Student: The target is a polyhydroxyalkanoic acid system protein from Alphaproteobacteria.

Target sequence: MSAPIELDIPHQLGKTAVRERLDGGIGKIGRLIPGGAQVEHRWEGDTMHFTVGAMGQTIGCRATVSDSNVHAIVDLPGFLGLFAGKIRDVIQQEAPKLLK

Starting minibinder: MFLYLIVLILILFAAKAEGKSDVKAMNDMFDVVIKYSKKDDSKKTIRKFLKDLEKVMRKHKVSEKYINMARRKVGQYLQ

In silico complex, binder last:
């Protein structure tokens, strides 16, 4: 049973600046993961589809960028879904710092 | 700063990489991350975060490989 995380993150940067921050941040994510990671992303209109794969596991994220909001959906594999509420709390606390 | 998100990601992949999943261990580690994510960004607070996280990881016998990875990542924010 999966429990995707859904968040709204307000910003005052505008779409262009947020897209640049998301694009710039993708290159750094591979360095966060022990042992290296396969990080891929693509844009479909204003939505970035982002995946991080390592050690046979994949976490997917979809971020839809608006003029004053980013709507994020994070798909967790079944086991990690047990911790979705706690994972959401950390993202809620940290993600706005990206968009200031 | 994004320290706590970085450590969260580390914990998520470390748990999957070892193929061992202890719900209590994961909850205890996430609770430490959540607790400190709400505090200030001072180096004193970050040092306490590392100490508490290592204590929980050792309590649950998390391999030294991942404890050392966490220490290195957190240490980058103490420079």
């Amino acid at each position: 049973m999966s429990a995707p995380i859904e968040l709204d993150i307000p910003h005052q940067l505008g779409k262009t600046a947020v897209r640049e921050r998301l694009d710039g941040g993708i290159g750094k994510i591979g360095r966060l993961i022990p042992g290296g990671a396969q990080v891929e992303h693509r844009w479909e209109g204003d939505t970035m589809h982002f995946t991080v794969g390592a050690m046979g596991q994949t976490i997917g994220c979809r971020a839809t960028v608006s003029d004053s909001n980013v709507h994020a959906i994070v798909d967790l594999p079944g086991f990690l879904g047990l911790f979705a509420g706690k994972i959401r709390d950390v993202i809620q606390q940290e993600a706005p710092k990206l968009l200031k | 700063m994004f320290l706590y998100l970085i450590v969260l990601i580390l914990i998520l992949f470390a748990a999957k990489a070892e193929g061992k999943s202890d719900v209590k261990a994961m909850n205890d580690m996430f609770d430490v991350v959540i607790k400190y994510s709400k505090k200030d960004d001072s180096k004193k607070t970050i040092r306490k975060f590392l100490k508490d996280l290592e204590k929980v990881m050792r309590k649950h016998k998390v391999s030294e490989k991942y404890i050392n990875m966490a220490r290195r990542k957190v240490g980058q924010y103490l420079q």

Tutor: Every structure and outcome here comes from prediction, with nothing measured.

Student: The first mutant changes the binder's M to W at position 1 and I to R at 9. M1 grazes target E94 and K97, while I9 rests against target I33. What happens?

Tutor: It is predicted to bind worse, with no reliable placement on the target. Arginine may bring an unwelcome charge to a nonpolar contact, though W1 could contribute. The start remains the incumbent, our best design so far.

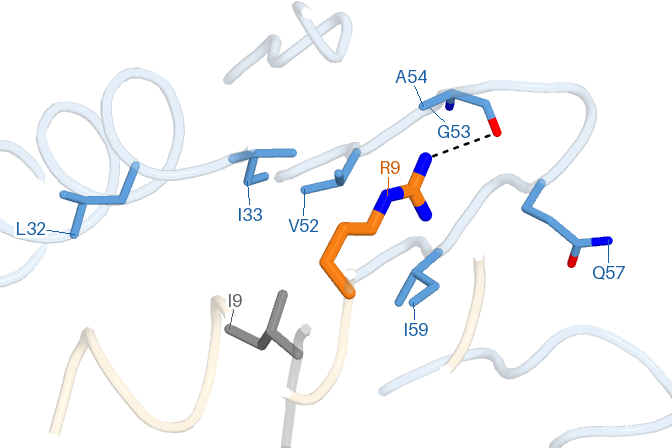
I to R at position 9 near target I33, V52 and I59, with the old side chain gray, the new one orange and target residues blue. These views use one predicted model apiece and draw its polar contacts as dashes; some don't hold up in repeat predictions, and the text doesn't count them.

Student: Next come L to T at position 10, I to V at 34, K to M at 73 and G to N at 75. On the target, L10 touches P34, I34 touches K86 and D89, and K73 meets L32 and hydrogen-bonds to R31's backbone. G75 has no stable partner.

Tutor: Predicted affinity rises sharply, making this the incumbent. T10 only brushes the target, V34 keeps target K86, M73 lies against target L32 and P34, and N75 remains unengaged. Binder F2 also gains target I91 and E94. Methionine plausibly suits its nonpolar neighbors, but no edit earns sole credit.

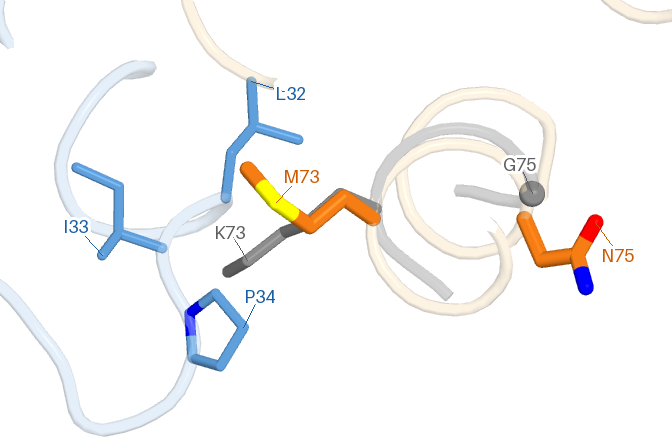
K to M at position 73 and G to N at 75, with target L32, I33 and P34, the old binder overlaid on the new pose.

Student: What about L to W at position 5, I to Y at 6, F to H at 13 and S to K at 37? Their respective target contacts are I87 and V90; L32; a patch including M55, I59 and F79; and V90, E94 and K97.

Tutor: Predicted affinity falls steeply, and no dependable complex emerges. Larger or more polar side chains may disrupt these largely hydrophobic contacts.

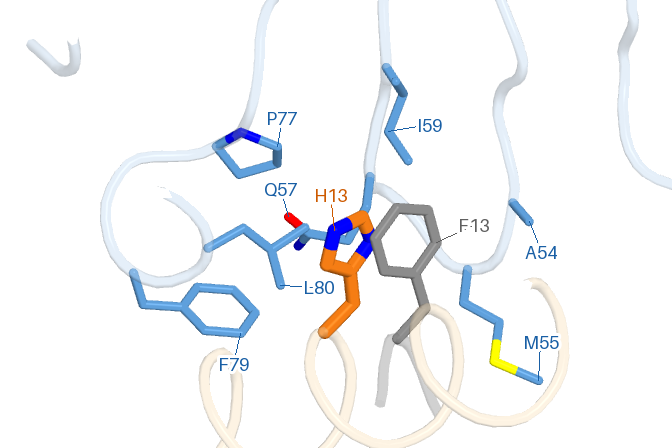
F to H at position 13, among target M55, I59 and F79.

Student: And M to N at position 1 with V to I at 34? M1's backbone hydrogen-bonds to target E94, and V34 touches target K86.

Tutor: Predicted affinity is about unchanged, so the incumbent stays. Both contacts persist, presumably because a backbone bond needs no particular side chain and isoleucine resembles valine.

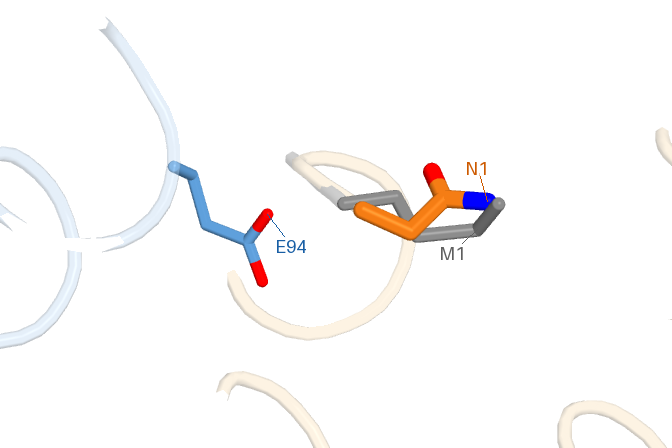
M to N at position 1, beside target E94.

Student: Consider F to R at position 2, N to Y at 27, S to Y at 37 and K to E at 39. On the target, F2 meets I91, E94 and A95, N27 hydrogen-bonds to K86, S37 adjoins V90 and E94, and K39 grazes K97.

Tutor: This mutant is predicted to bind far worse, and its placement is uncertain. Losing the ring at 2 or crowding position 37 could be responsible.

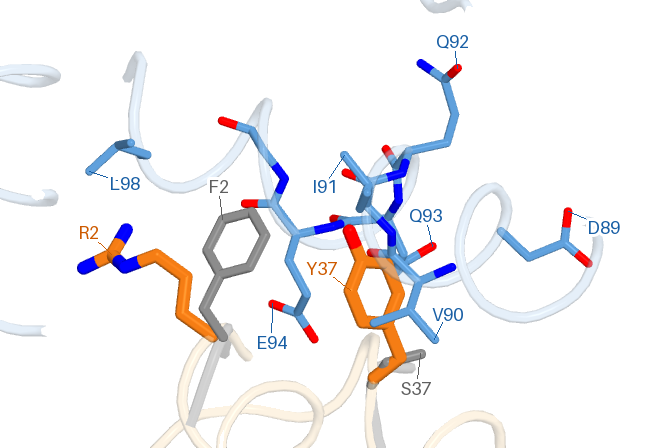
S to Y at position 37 and F to R at 2, overlaid on the earlier pose near target V90, I91 and E94.

Student: What of K to Q at position 38 and K to D at 39? The first lysine contacts target Q93, and the second skims target K97.

Tutor: Predicted binding holds roughly level, and neither edit is kept. Both new residues lightly touch the same partners, suggesting that these positive charges contribute little.

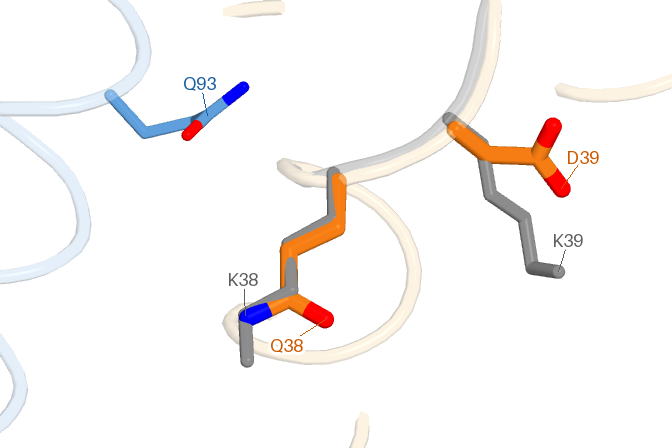
K to Q at position 38 and K to D at 39, with target Q93.

Student: Now take I to W at position 9, S to Q at 37, D to N at 41 and M to L at 73. On the target, I9 brushes I59, L80 and I87, S37 meets V90 and E94, D41 forms a salt bridge with K97, and M73 touches L32 and P34.

Tutor: There is a large fall in predicted affinity. W9 reaches target I33, V52 and A54, Q37 adds hydrogen bonds, and L73 keeps its partners. However, the salt bridge disappears and binder F2 leaves target I91 and E94, losses that may outweigh the gains.

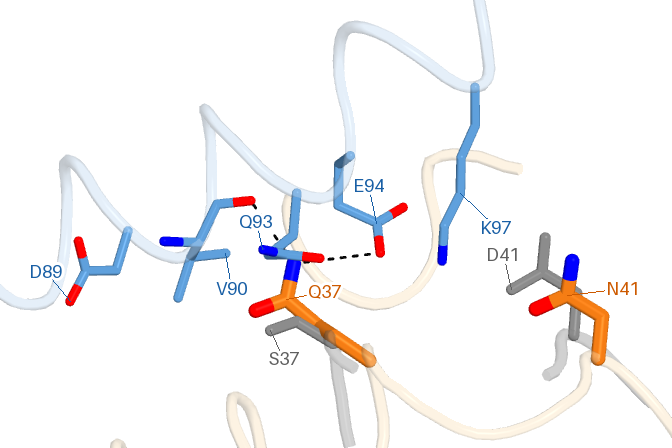
S to Q at position 37 and D to N at 41, near target V90, E94 and K97.

Student: How about L to F at position 12, M to V at 26, D to E at 31 and K to H at 38? Their target partners are, in order, F79; F79 and F83; K86, through a salt bridge; and Q93.

Tutor: It is predicted to bind much worse. F12 adds target L80 and H38 hydrogen-bonds to target Q93, but V26 loses target F79 and E31 loses the salt bridge. Valine may be too short, and keeping a charge need not preserve its geometry.

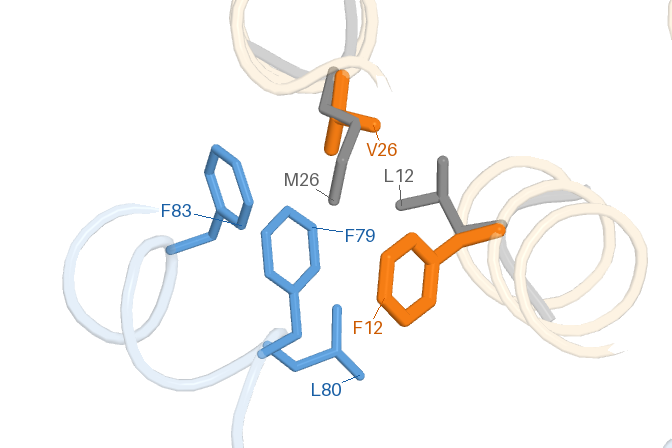
L to F at position 12 and M to V at 26, with target F79, L80 and F83.

Student: Suppose we change F to L at position 30 and K to N at 38. F30 lies against target F83, K86 and I87, and K38 against target Q93.

Tutor: Predicted affinity falls a long way. N38 hydrogen-bonds to target Q93, while L30 loses target I87. Since position 38 tolerates glutamine, the missing ring is the likelier cause.

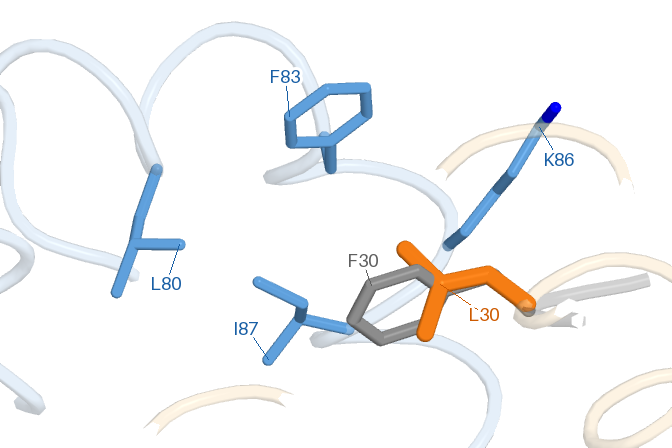
F to L at position 30, beside target F83, K86 and I87.

Student: Next are F to H at position 2, L to K at 12, F to Y at 30 and M to S at 69. The old residues' target contacts include I91, F79, F83 and, faintly, P34, respectively.

Tutor: Much worse binding is predicted, without a trustworthy pose. Every edit adds polarity beside nonpolar target residues, which probably makes burial less favorable.

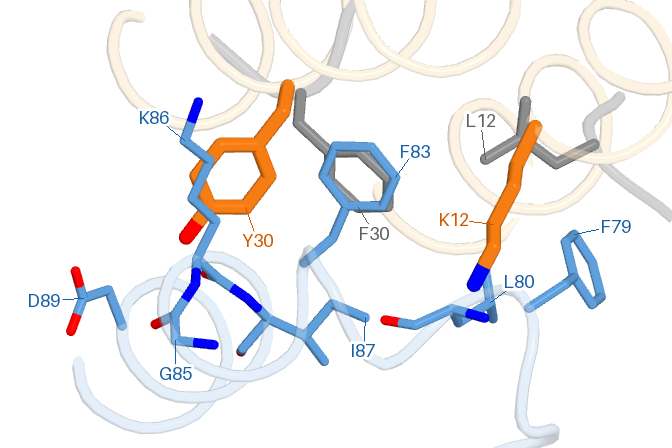
F to Y at position 30 and L to K at 12, overlaid on the earlier pose near target F79, F83 and K86.

Student: And M to R at position 1 with M to I at 26? M1 has its backbone bond to target E94, and M26 spans target F79 and F83.

Tutor: Predicted affinity falls heavily. R1 loses that bond, and binder I26 and L12 both lose target F79. Like valine, branched isoleucine may lack methionine's reach, though the arginine could matter too.

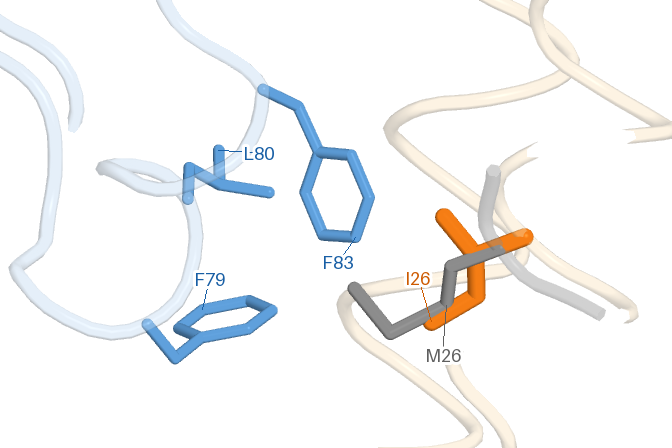
M to I at position 26, near target F79, L80 and F83.

Student: What follows from T to I at position 10 and Y to F at 77? T10 skims target I33, P34 and M55, and Y77 touches target L32.

Tutor: The pair is predicted to bind far worse. I10 settles against target P34 and F77 retains target L32, but binder F2 loses target I91 and E94. A bulkier residue at 10 may shift the first helix, although the lost tyrosine hydroxyl is another candidate.

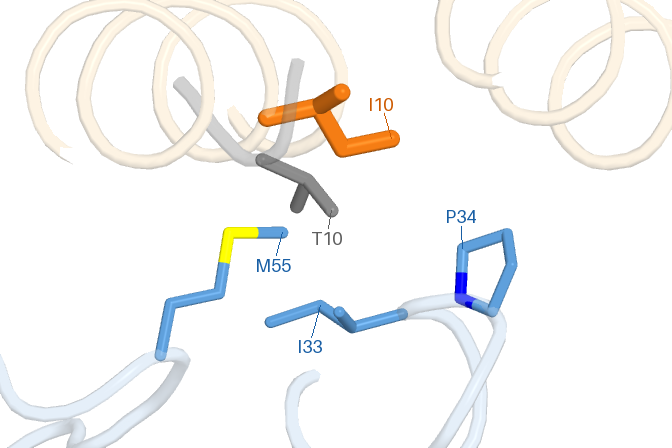
T to I at position 10, with target I33, P34 and M55.

Student: Consider M to T at position 1, D to Y at 41, M to L at 73 and Y to W at 77. On the target, M1 bonds to E94, D41 pairs with K97, M73 meets L32 and P34, and Y77 meets L32.

Tutor: Predicted affinity falls. Y41 hydrogen-bonds to target E94 and W77 keeps target L32, but T1 and L73 make only glancing contact. Those weakened contacts and the missing salt bridge may explain it.

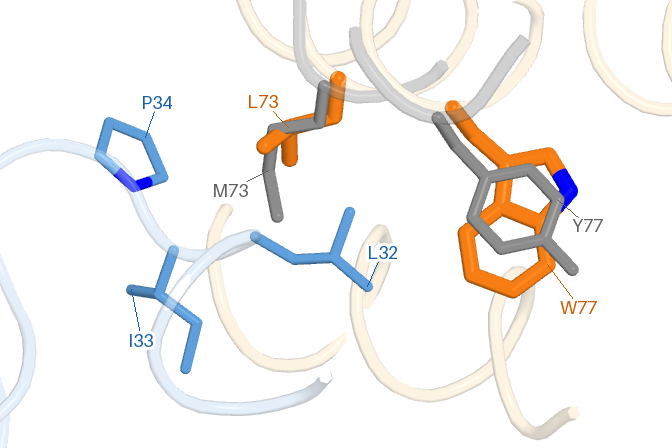
M to L at position 73 and Y to W at 77, near target L32, I33 and P34.

Student: What about F to W at position 13 and F to Y at 30? F13 occupies the target patch around M55, I59 and P77, and F30 meets target F83, K86 and I87.

Tutor: This mutant is predicted to bind much worse. W13 gains target V52 but loses P77, while Y30 hydrogen-bonds to the target backbone but leaves F83. One or both sites seem to need phenylalanine's particular shape.

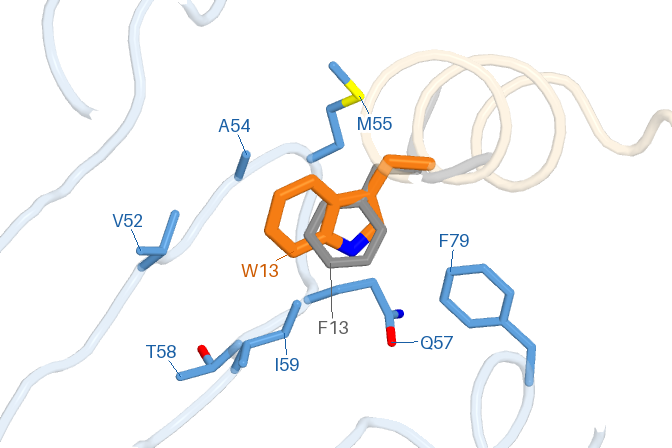
F to W at position 13, among target V52, M55, I59 and F79.

Student: Then E to D at position 18 and Q to N at 76? E18 has no lasting target contact, and Q76 hydrogen-bonds to the backbone of target R31.

Tutor: It is predicted to bind better and becomes the incumbent. D18 remains unengaged, N76 merely grazes target R31, and binder A14 loses target M55. The contacts do not explain the gain.

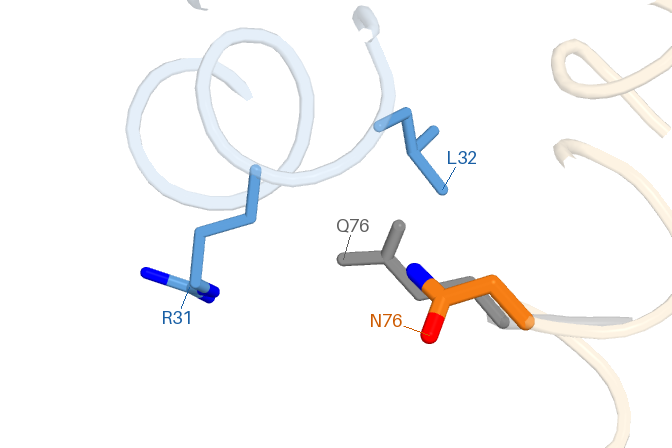
Q to N at position 76, beside target R31 and L32.

Student: Now come T to L at position 10, K to E at 16, V to I at 34 and N to G at 75. On the target, T10 brushes I33, P34 and M55, K16 touches F79, and V34 touches K86. N75 has no regular partner.

Tutor: Predicted affinity falls. L10 leans on target I33, while the others keep their partners or stay free. This fits a preference for threonine at 10, but the charge reversal at 16 could also count.

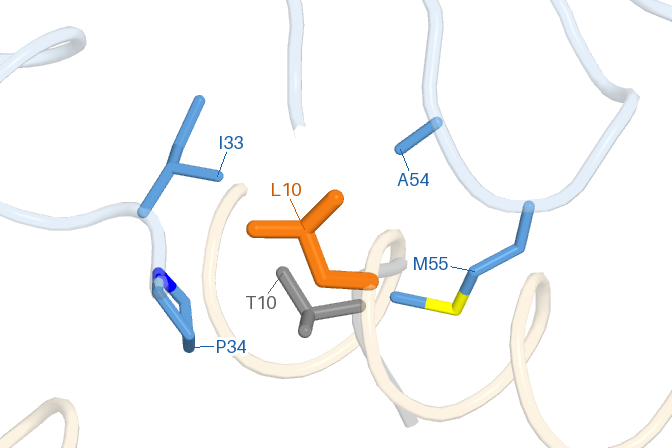
T to L at position 10, near target I33, P34 and M55.

Student: How about F to I at position 2, L to F at 3, F to M at 13 and M to W at 73? Their respective target contacts include I91 and A95; L32; P77 and F79; and P34.

Tutor: Far worse binding is predicted. I2 shifts to target L98, F3 leaves target L32, and M13 loses target P77 and F79. W73's new hydrogen bond to the backbone of target L32 apparently cannot offset the lost packing.

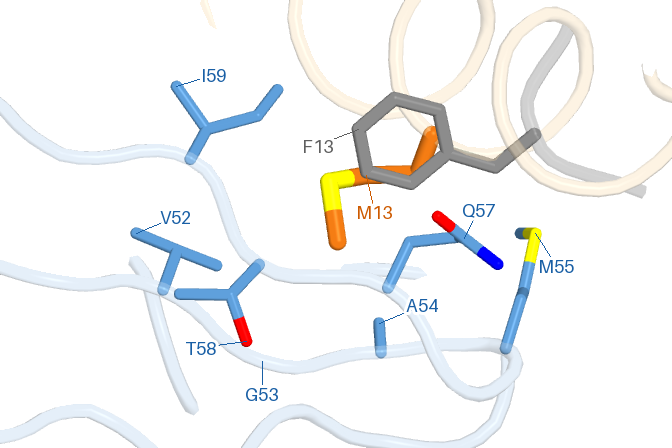
F to M at position 13, with target A54, M55, Q57 and I59.

Student: Take M to H at position 1, F to L at 30, K to Y at 39 and Y to M at 77. On the target, M1 bonds to E94, F30 meets F83, K86 and I87, K39 grazes K97, and Y77 touches L32.

Tutor: Predicted affinity falls sharply. H1, Y39 and M77 make no lasting contact, and L30 again misses target I87. Leucine looks too small there, though the other losses may share the blame.

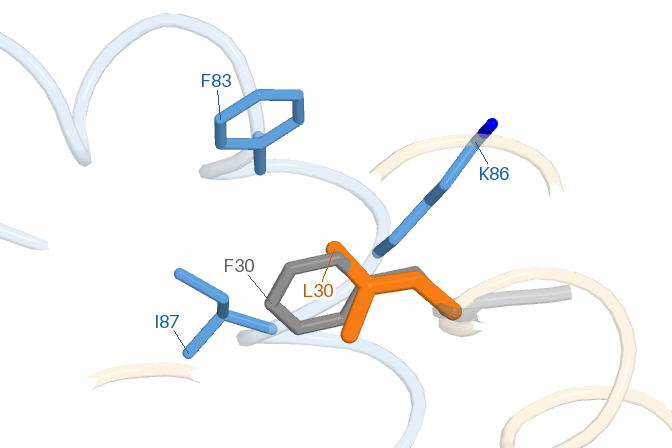
F to L at position 30, near target F83, K86 and I87.

Student: And K to H at position 16, V to P at 23, N to S at 27 and V to I at 34? On the target, K16 touches F79, V23 skims L82 and F83, N27 hydrogen-bonds to K86, and V34 rests against K86.

Tutor: Predicted affinity scarcely moves, so the incumbent stands. H16 keeps target F79 and adds Q57, P23 brushes target F83, and S27 and I34 still engage target K86. The replacements appear to do much the same jobs.

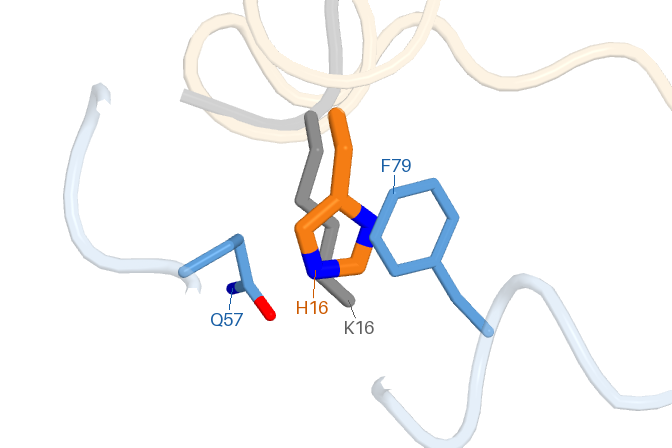
K to H at position 16, beside target Q57 and F79.

Student: Which design comes out best overall?

Tutor: The one carrying L to T at position 10, E to D at 18, I to V at 34, K to M at 73, G to N at 75 and Q to N at 76. It is predicted to bind far better than the start, with a confidently modelled interface.

Its sequence: MFLYLIVLITILFAAKADGKSDVKAMNDMFDVVVKYSKKDDSKKTIRKFLKDLEKVMRKHKVSEKYINMARRMVNNYLQ

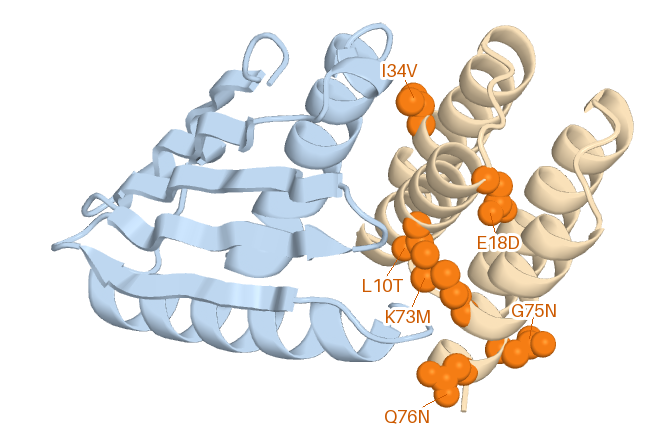
The final complex, with the target pale blue, the binder pale orange and side chains that differ from the start as orange spheres.

Student: So what does this target want from a binder?

Tutor: The predictions favor well-fitted hydrophobic side chains: binder F2 against target I91 and A95, F13 against target M55, I59, P77 and F79, and F30 against target F83 and I87. Flexible binder M26 spans target F79 and F83, while binder M73 and Y77 cover target P34 and L32.

Around these, they favor small residues at binder positions 10 and 37, a hydrogen-bonding side chain at 27, and aspartates at 31 and 41 to pair with target K86 and K97. Position 34 accepts valine or isoleucine. They argue against replacing those phenylalanines, putting valine or isoleucine at 26, or adding bulk or charge at 9 and 12. Because every mutant combines edits, each of these preferences remains an inference.